# Nanobody substitutions at the surface of a Bacteroidota OB-fold protein

The nanobody covers a largely hydrophobic surface of an OB-fold protein from Bacteroidota, where β-strands and loops meet a short helix. Tyrosine, leucine and valine side chains supply much of this surface, with a glutamate on the strand side. Nothing here is measured: the structures are predicted, and every effect on binding is a judgment drawn from how a prediction model rates the interface.

Target sequence: MDIKEIIPVKELRDAFINDRSKAEKLYKNKRVTMKGVAVYVGPDIYALPSIELSDKKDGTSMTLCVLAVSDYLKLRKFSKGQTLVITGEARDLYKESILVVKECKVEEE

Starting nanobody sequence: QVQLVETGGGLVQAGGSLRLSCAASGRTFGIDIMAWFRQAPGTEREFVALITKGGGTYYADSVKGRFVISRDNDKNMAYLQMNSLKSEDTAIYYCGAFEFLGRDSYDGGYFYLYWGQGTQVTVSS

This is the structural model for those sequences.
Amino acid sequence: MDIKEIIPVKELRDAFINDRSKAEKLYKNKRVTMKGVAVYVGPDIYALPSIELSDKKDGTSMTLCVLAVSDYLKLRKFSKGQTLVITGEARDLYKESILVVKECKVEEE
Amino acid sequence: QVQLVETGGGLVQAGGSLRLSCAASGRTFGIDIMAWFRQAPGTEREFVALITKGGGTYYADSVKGRFVISRDNDKNMAYLQMNSLKSEDTAIYYCGAFEFLGRDSYDGGYFYLYWGQGTQVTVSS
């Protein structure tokens, strides 16, 4: 089993804010494993299942983690306030503040 | 608060078609998504199709091109047209409804999921 580097969501998102060119070379269109606290679990603006992560309970969203539509029932397993580890493909900042990560899967640990 | 009733299941030969209906009643104003799931013996309930209030649709890969979901918002109905049925489509089909509570919900939940009792679809080879 491969050991994955787990990146705090604040570090990951802030990389794109602080130096977008460098962050894109490191992360964009690559699978990353991130850790954060769920602040929203539900549909995104396209009605896809999603989880938004922050660095703390009741924090502002830092990453928008979009799951496959087939994973809608899996959302029942997760709650606001829960610490989660999620792997997905990093894309771009939405509204210059929230990193969009697609094809996400929640890690069992 | 929301009741869902599925109809239209039955026995059909492979290659045949069925149309499932789901009627929602009760406090249906907050229903944002209607969906179909299915469960074969010994498996977990799996996603089949969903449709949003605005008409956006999504399908599981296994049914794409063969099944069509639709809804009538005024009648609180959802429909699943199932064509080119295969033996692997045999399952109990459940209508589901999602009521989203918004981001600031006090009860700690972000949506409720309501289920019907299910309707059996059996595809004979």

Residues are numbered sequentially along each chain, without an antibody numbering scheme. In the starting complex, the binder's framework residues Phe37, Arg45 and Trp115 surround Leu73 of the target helix, and framework Phe47 covers target Val69 and Ser70. Binder residues from CDR1, CDR2 and CDR3 converge on target Tyr72, and CDR3 extends over the strand carrying Tyr40 and Val41.

Each step applies one or more substitutions to the template, meaning the best design so far, and is compared with it.

## Aromatic and charged contacts of CDR2 and CDR3

Step 1 makes Tyr58Thr in CDR2, where the tyrosine lies against target Leu48 and Val69 and hydrogen-bonds to the backbone of Tyr46. The substitution is expected to reduce affinity, and the starting design remains the template. The variant cannot be placed reliably on the target. Threonine keeps a hydroxyl group, but is probably too short to reach that backbone or cover the hydrophobic side chains.

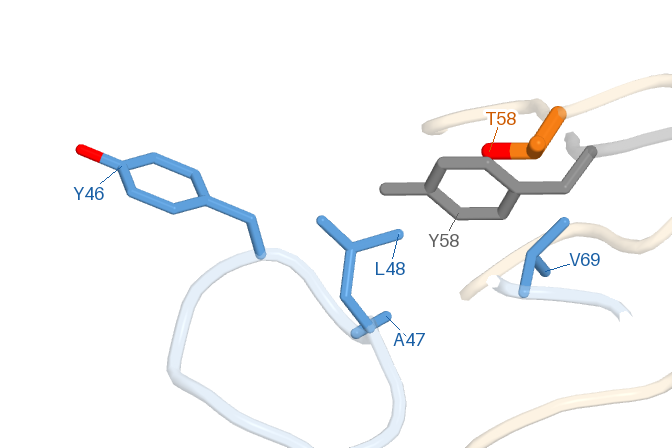
Tyr58Thr near target Tyr46, Leu48 and Val69, with the old side chain in gray, the new one in orange and target residues in blue. Here and below, any dashes link polar atoms that lie close in one sampled model; some don't hold up in repeat predictions, and the text doesn't count them.

Step 2 introduces Phe111Pro in CDR3, replacing a ring that rests on Leu75 of the target helix. Affinity is expected to fall, so the proline is dropped. No dependable binding geometry emerges. Proline offers less hydrophobic surface and restricts the backbone, and either effect could unsettle the loop.

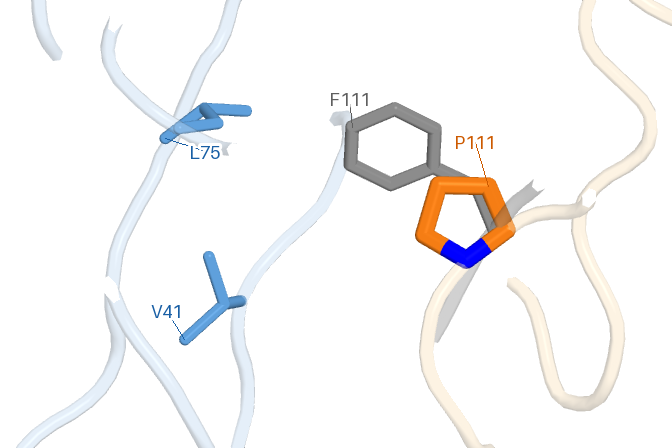
Phe111Pro near target Val41 and Leu75, with the variant superimposed on the earlier design's pose.

In step 3, Arg103Pro replaces a CDR3 arginine that lies along target Tyr40 and forms a salt bridge with Glu52. This is expected to reduce affinity and is not retained. The variant's placement is uncertain. Loss of the charge pair is a plausible cause, although proline may also distort the loop.

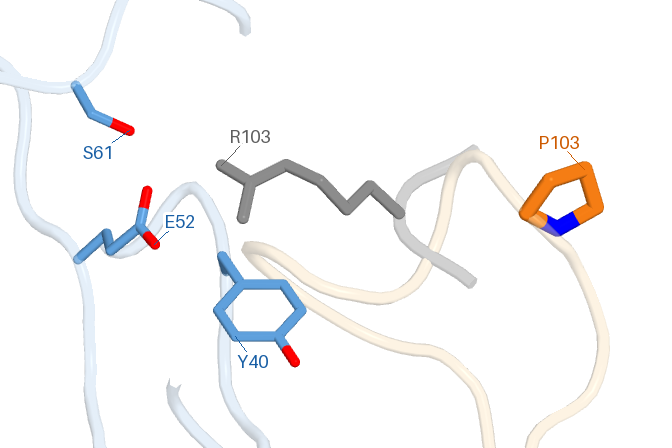
Arg103Pro near target Tyr40, Glu52 and Ser61, with the variant overlaid on the earlier pose.

Step 4 combines Phe98Tyr, Phe100Ile and Arg103Trp in CDR3. The phenylalanines touch target Tyr72 and Pro43, respectively, while the arginine engages Tyr40 and Glu52. Lower affinity is predicted for the combination, and the template stands. The complex is too uncertain to yield contacts. An added hydroxyl, a lost ring and a lost charge arrive together, so this step cannot separate their effects.

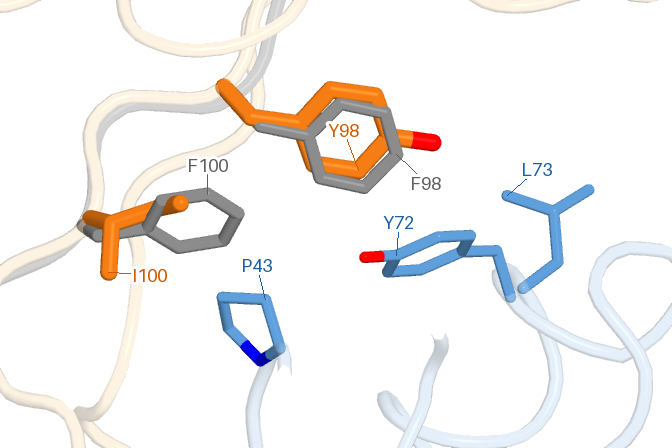
Phe98Tyr and Phe100Ile near target Pro43, Tyr72 and Leu73, with the variant superimposed on the earlier pose.

Step 5 tests Arg103Ile, again at the binder residue that meets target Tyr40 and Glu52. It is expected to reduce affinity and is set aside. The model finds no convincing placement. Isoleucine lacks proline's backbone restriction, which points to the missing arginine side chain as the shared problem.

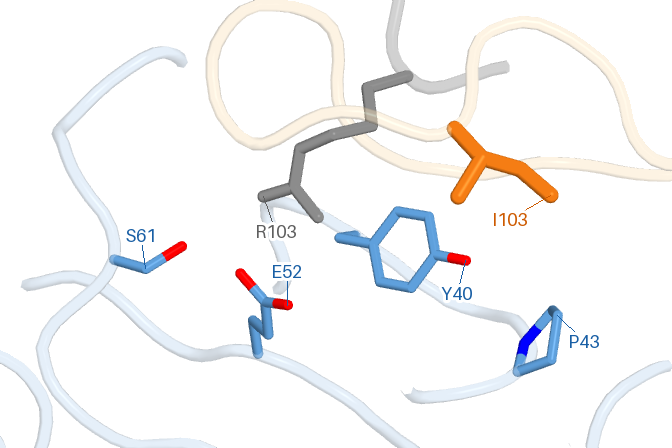
Arg103Ile near target Tyr40, Pro43 and Glu52, with the variant overlaid on the earlier pose.

Step 6 makes Arg103Trp alone, exchanging the partner of target Tyr40 and Glu52 for a large aromatic residue. Predicted affinity declines, and the arginine stays. The binding mode is again unresolved. Tryptophan could in principle lie against a tyrosine, but like proline and isoleucine it has no positive charge to offer Glu52. This substitution may be enough to account for step 4.

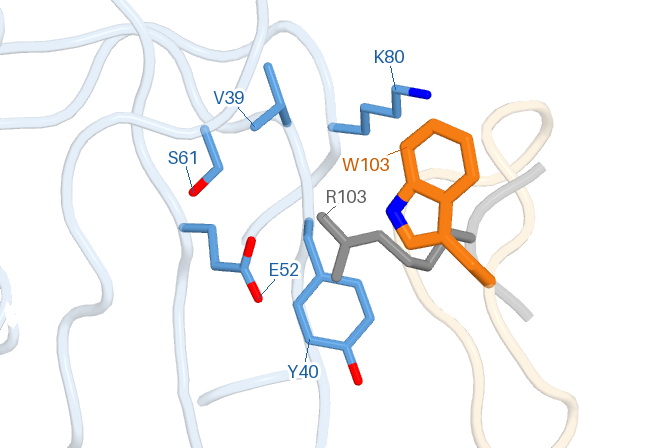
Arg103Trp near target Tyr40, Glu52 and Ser61.

## The patch around target Tyr72 and Pro43

Step 7 makes Ile33Leu in CDR1, where the isoleucine touches target Ala47 and Tyr72. The substitution is expected to enhance affinity, and the variant becomes the template. Leu33 keeps the contact with Tyr72 but not with Ala47, and binder Arg45 loses its contact with target Leu73. The contacts do not explain the gain, though leucine's different branching may fit the tyrosine ring better.

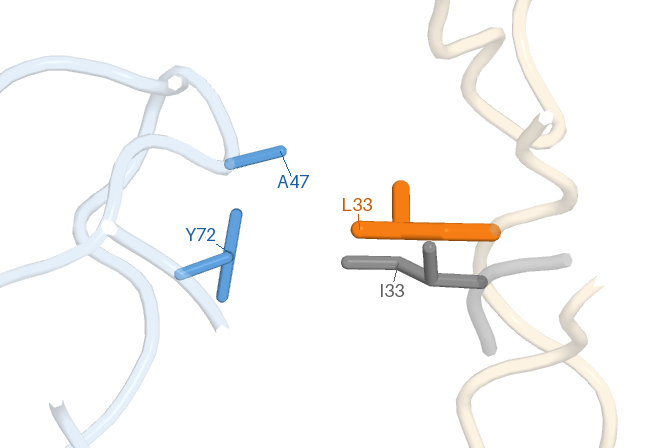
Ile33Leu beside target Ala47 and Tyr72.

In step 8, Phe100Leu replaces the CDR3 ring that sits against target Pro43. A loss of affinity is expected, so phenylalanine is kept. Leu100 still reaches Pro43. Aromatic faces pair well with proline rings, and a smaller aliphatic side chain probably makes a poorer version of the same contact.

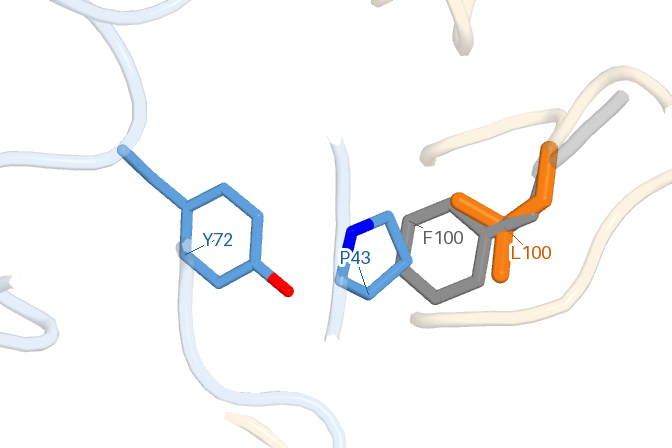
Phe100Leu near target Pro43 and Tyr72.

Step 9 introduces Leu50Glu in CDR2, at a leucine that contacts target Val69 and Tyr72. This is expected to reduce affinity sharply and is not carried forward. The binder no longer takes up a well-defined position. The likely cause is a carboxylate forced against a hydrophobic patch, where it would shed water without gaining a charged partner.

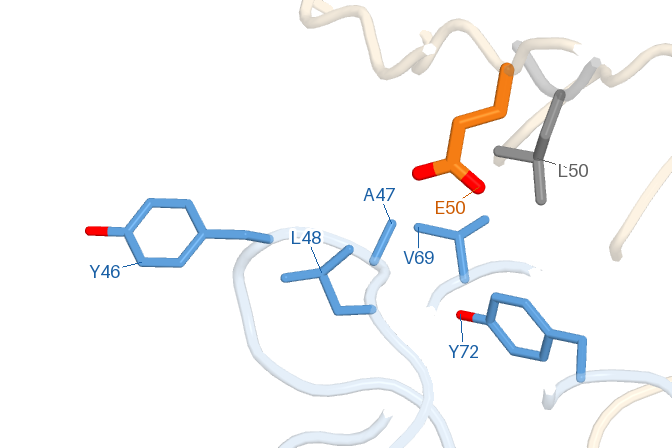
Leu50Glu near target Leu48, Val69 and Tyr72.

## The CDR3 segment beside target Val41

Step 10 combines Leu33Ile, Gly109Asn and Tyr110Asp. In the template, binder Leu33 touches target Tyr72, Gly109 has no persistent partner, and Tyr110 rests on target Val41. The set is expected to reduce affinity, leaving the template unchanged. The binder moves on the target: Ile33 meets Pro43 and Ala47, Asn109 makes no lasting contact, and Asp110 touches Tyr40 and Val41 and hydrogen-bonds to the Val41 backbone. Reversing step 7 may contribute to the loss, but no substitution can be singled out.

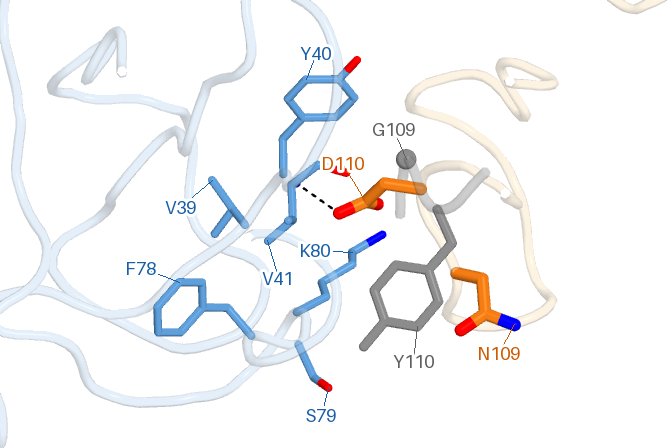
Tyr110Asp and Gly109Asn near target Tyr40, Val41 and Lys80.

Step 11 makes Tyr110His, changing only the CDR3 ring that lies on target Val41. Higher affinity is expected, and histidine enters the template. His110 spreads across target Tyr40, Val41 and Gly42 and hydrogen-bonds to the Val41 backbone. A compact polar ring may sit closer to the strand than tyrosine does, while still covering some of its surface.

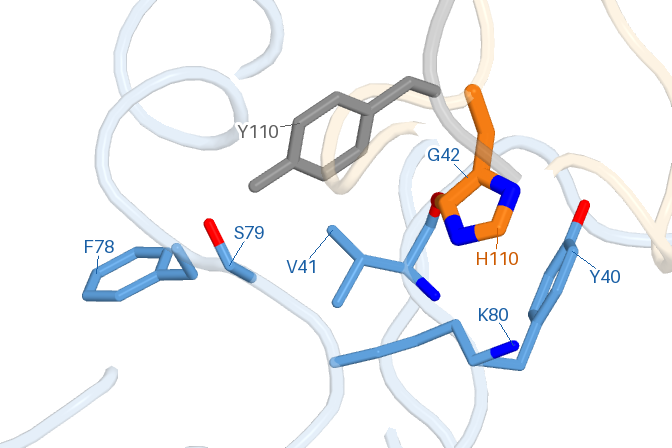
Tyr110His beside target Tyr40, Val41 and Gly42.

In step 12, Tyr112Lys alters a CDR3 residue with no consistent target contact. The substitution is expected to enhance affinity and joins the template. Lys112 makes no consistent contact either, so direct interactions do not account for the result. An indirect effect on loop shape or overall charge is possible.

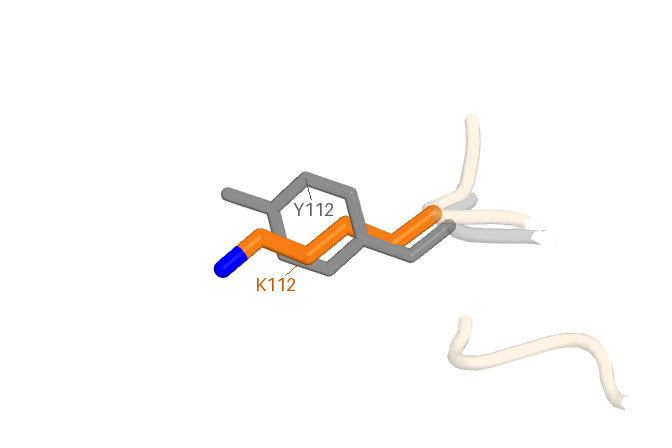
Tyr112Lys, with no target residue close enough to be drawn.

Step 13 tests His110Asn. In the current template, the histidine touches target Val41, pairs with it backbone to backbone, and hydrogen-bonds to the backbone of target Phe78. Affinity is expected to drop, so histidine remains. Asn110 preserves only the backbone pairing with Val41. In this loop conformation, the smaller amide apparently cannot both cover Val41 and reach Phe78.

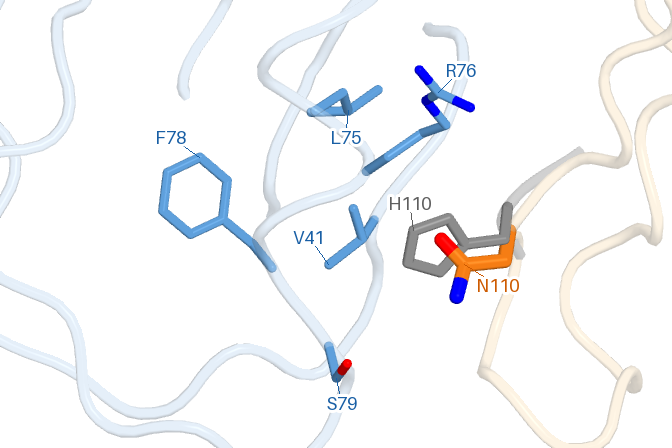
His110Asn near target Val41, Arg76 and Phe78.

Step 14 makes Gly109Gln at a binder glycine that only grazes target Tyr40 and Val41. It is expected to reduce affinity and is not adopted. Gln109 finds no stable partner. Binder His110 gains a hydrogen bond to the Val41 backbone, but Gly108 loses its backbone pairing with Val41 and Phe111 loses contact with target Tyr72. The loop, in this form, may rely on glycine's flexibility.

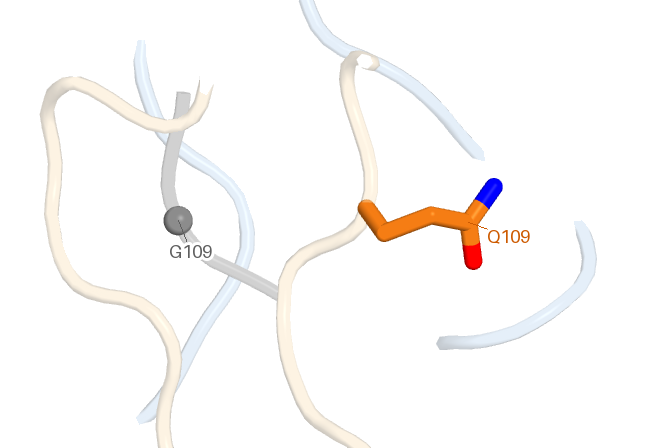
Gly109Gln, with the old binder superimposed on the new pose and no target residue near enough to be drawn.

Step 15 combines Gly108Pro, Gly109Gln and His110Asn. Beforehand, binder Gly108 pairs with the backbone of target Val41, Gly109 brushes Tyr40 and Val41, and His110 engages Val41 and the Phe78 backbone. Together the substitutions are expected to enhance affinity, and all three pass into the template.

Binder Pro108 now rests on target Ser79 and pairs with the Lys80 backbone. Gln109 lies against Val41 and Arg76 and hydrogen-bonds to the backbones of Arg76 and Phe78. Asn110 touches Tyr40, Val41 and Lys80, and bonds to the Val41 backbone through both its main chain and its side chain. The backbones of binder Ser105 and Asp107 also hydrogen-bond to Lys80, and binder Arg45 regains Leu73, while Phe111 loses Tyr72.

Gln109 and Asn110 are each unfavorable alone, so their value depends on their neighbors. Proline may hold the loop in a shape that presents both amides to the target, but it is never tested separately and cannot take sole credit.

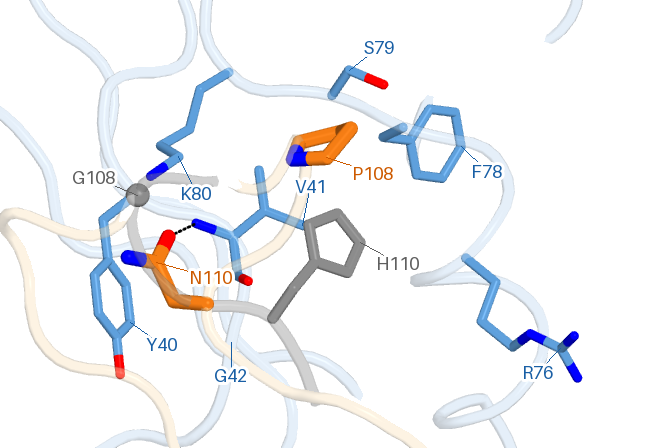
His110Asn and Gly108Pro near target Tyr40, Val41, Ser79 and Lys80.

In step 16, Gln109Asn shortens the binder side chain that touches target Val41 and Arg76 and bonds to the Arg76 and Phe78 backbones. A large reduction in affinity is expected, and glutamine is retained. Asn109 keeps only the contact with Val41. With one methylene group fewer, the amide probably falls short of the backbone at the end of the helix.

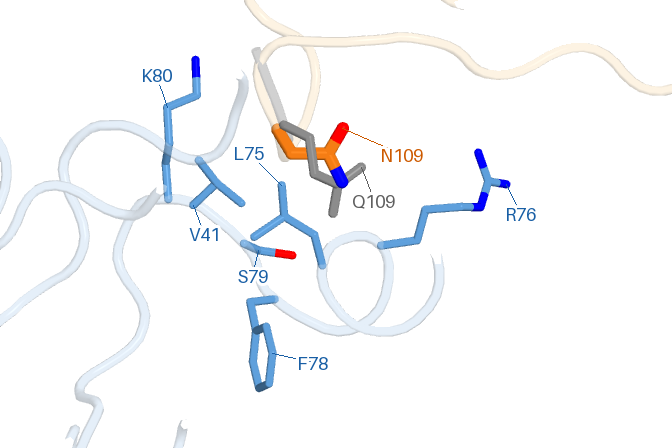
Gln109Asn near target Val41, Arg76 and Phe78.

## The complete interface

The best design overall is the template from step 15. It differs from the start by Ile33Leu, Gly108Pro, Gly109Gln, Tyr110Asn and Tyr112Lys. Its interface is modelled with confidence, and its predicted affinity is far higher than that of the starting nanobody.

Final nanobody sequence: QVQLVETGGGLVQAGGSLRLSCAASGRTFGIDLMAWFRQAPGTEREFVALITKGGGTYYADSVKGRFVISRDNDKNMAYLQMNSLKSEDTAIYYCGAFEFLGRDSYDPQNFKLYWGQGTQVTVSS

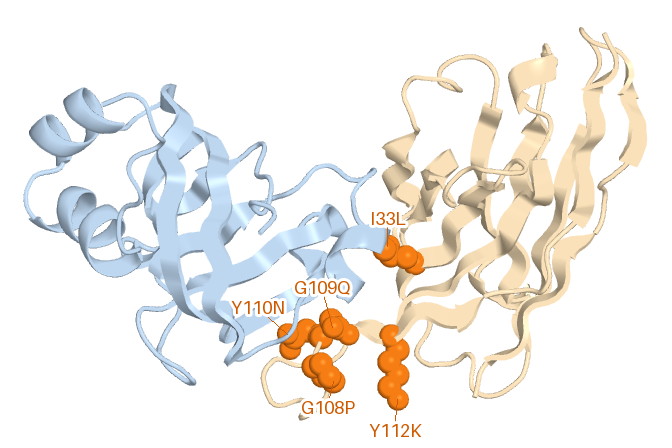
The whole final complex, with the target in pale blue, the binder in pale orange and the side chains that differ from the start as orange spheres.

## What this target asks of a binder

The predictions favor hydrophobic cover over the target's helix and its surroundings. That means leucines at binder positions 33 and 50 against Tyr72, phenylalanine at 100 on Pro43, phenylalanine at 111 on Leu75, and tyrosine at 58 reaching Leu48, Val69 and the Tyr46 backbone. Binder Phe98 and the framework residues around target Leu73 also contribute contacts, but are not tested individually. On the strand side, the predictions favor arginine at 103, paired with target Glu52.

Near target Val41 and the stretch from Arg76 to Lys80, the preference is for a loop that hydrogen-bonds to the target backbone. Binder Pro108, Gln109 and Asn110 provide this as a unit, and the length of the glutamine matters. With glycines at 108 and 109, histidine is favored at 110 instead. Lysine is preferred to tyrosine at 112, for reasons the contacts leave open.

The predictions disfavor a negative charge at binder position 50, uncharged replacements at 103, smaller side chains in place of the rings at 58, 100 and 111, and asparagine at 109. They also argue against introducing Gln109 or Asn110 alone into the glycine-rich loop.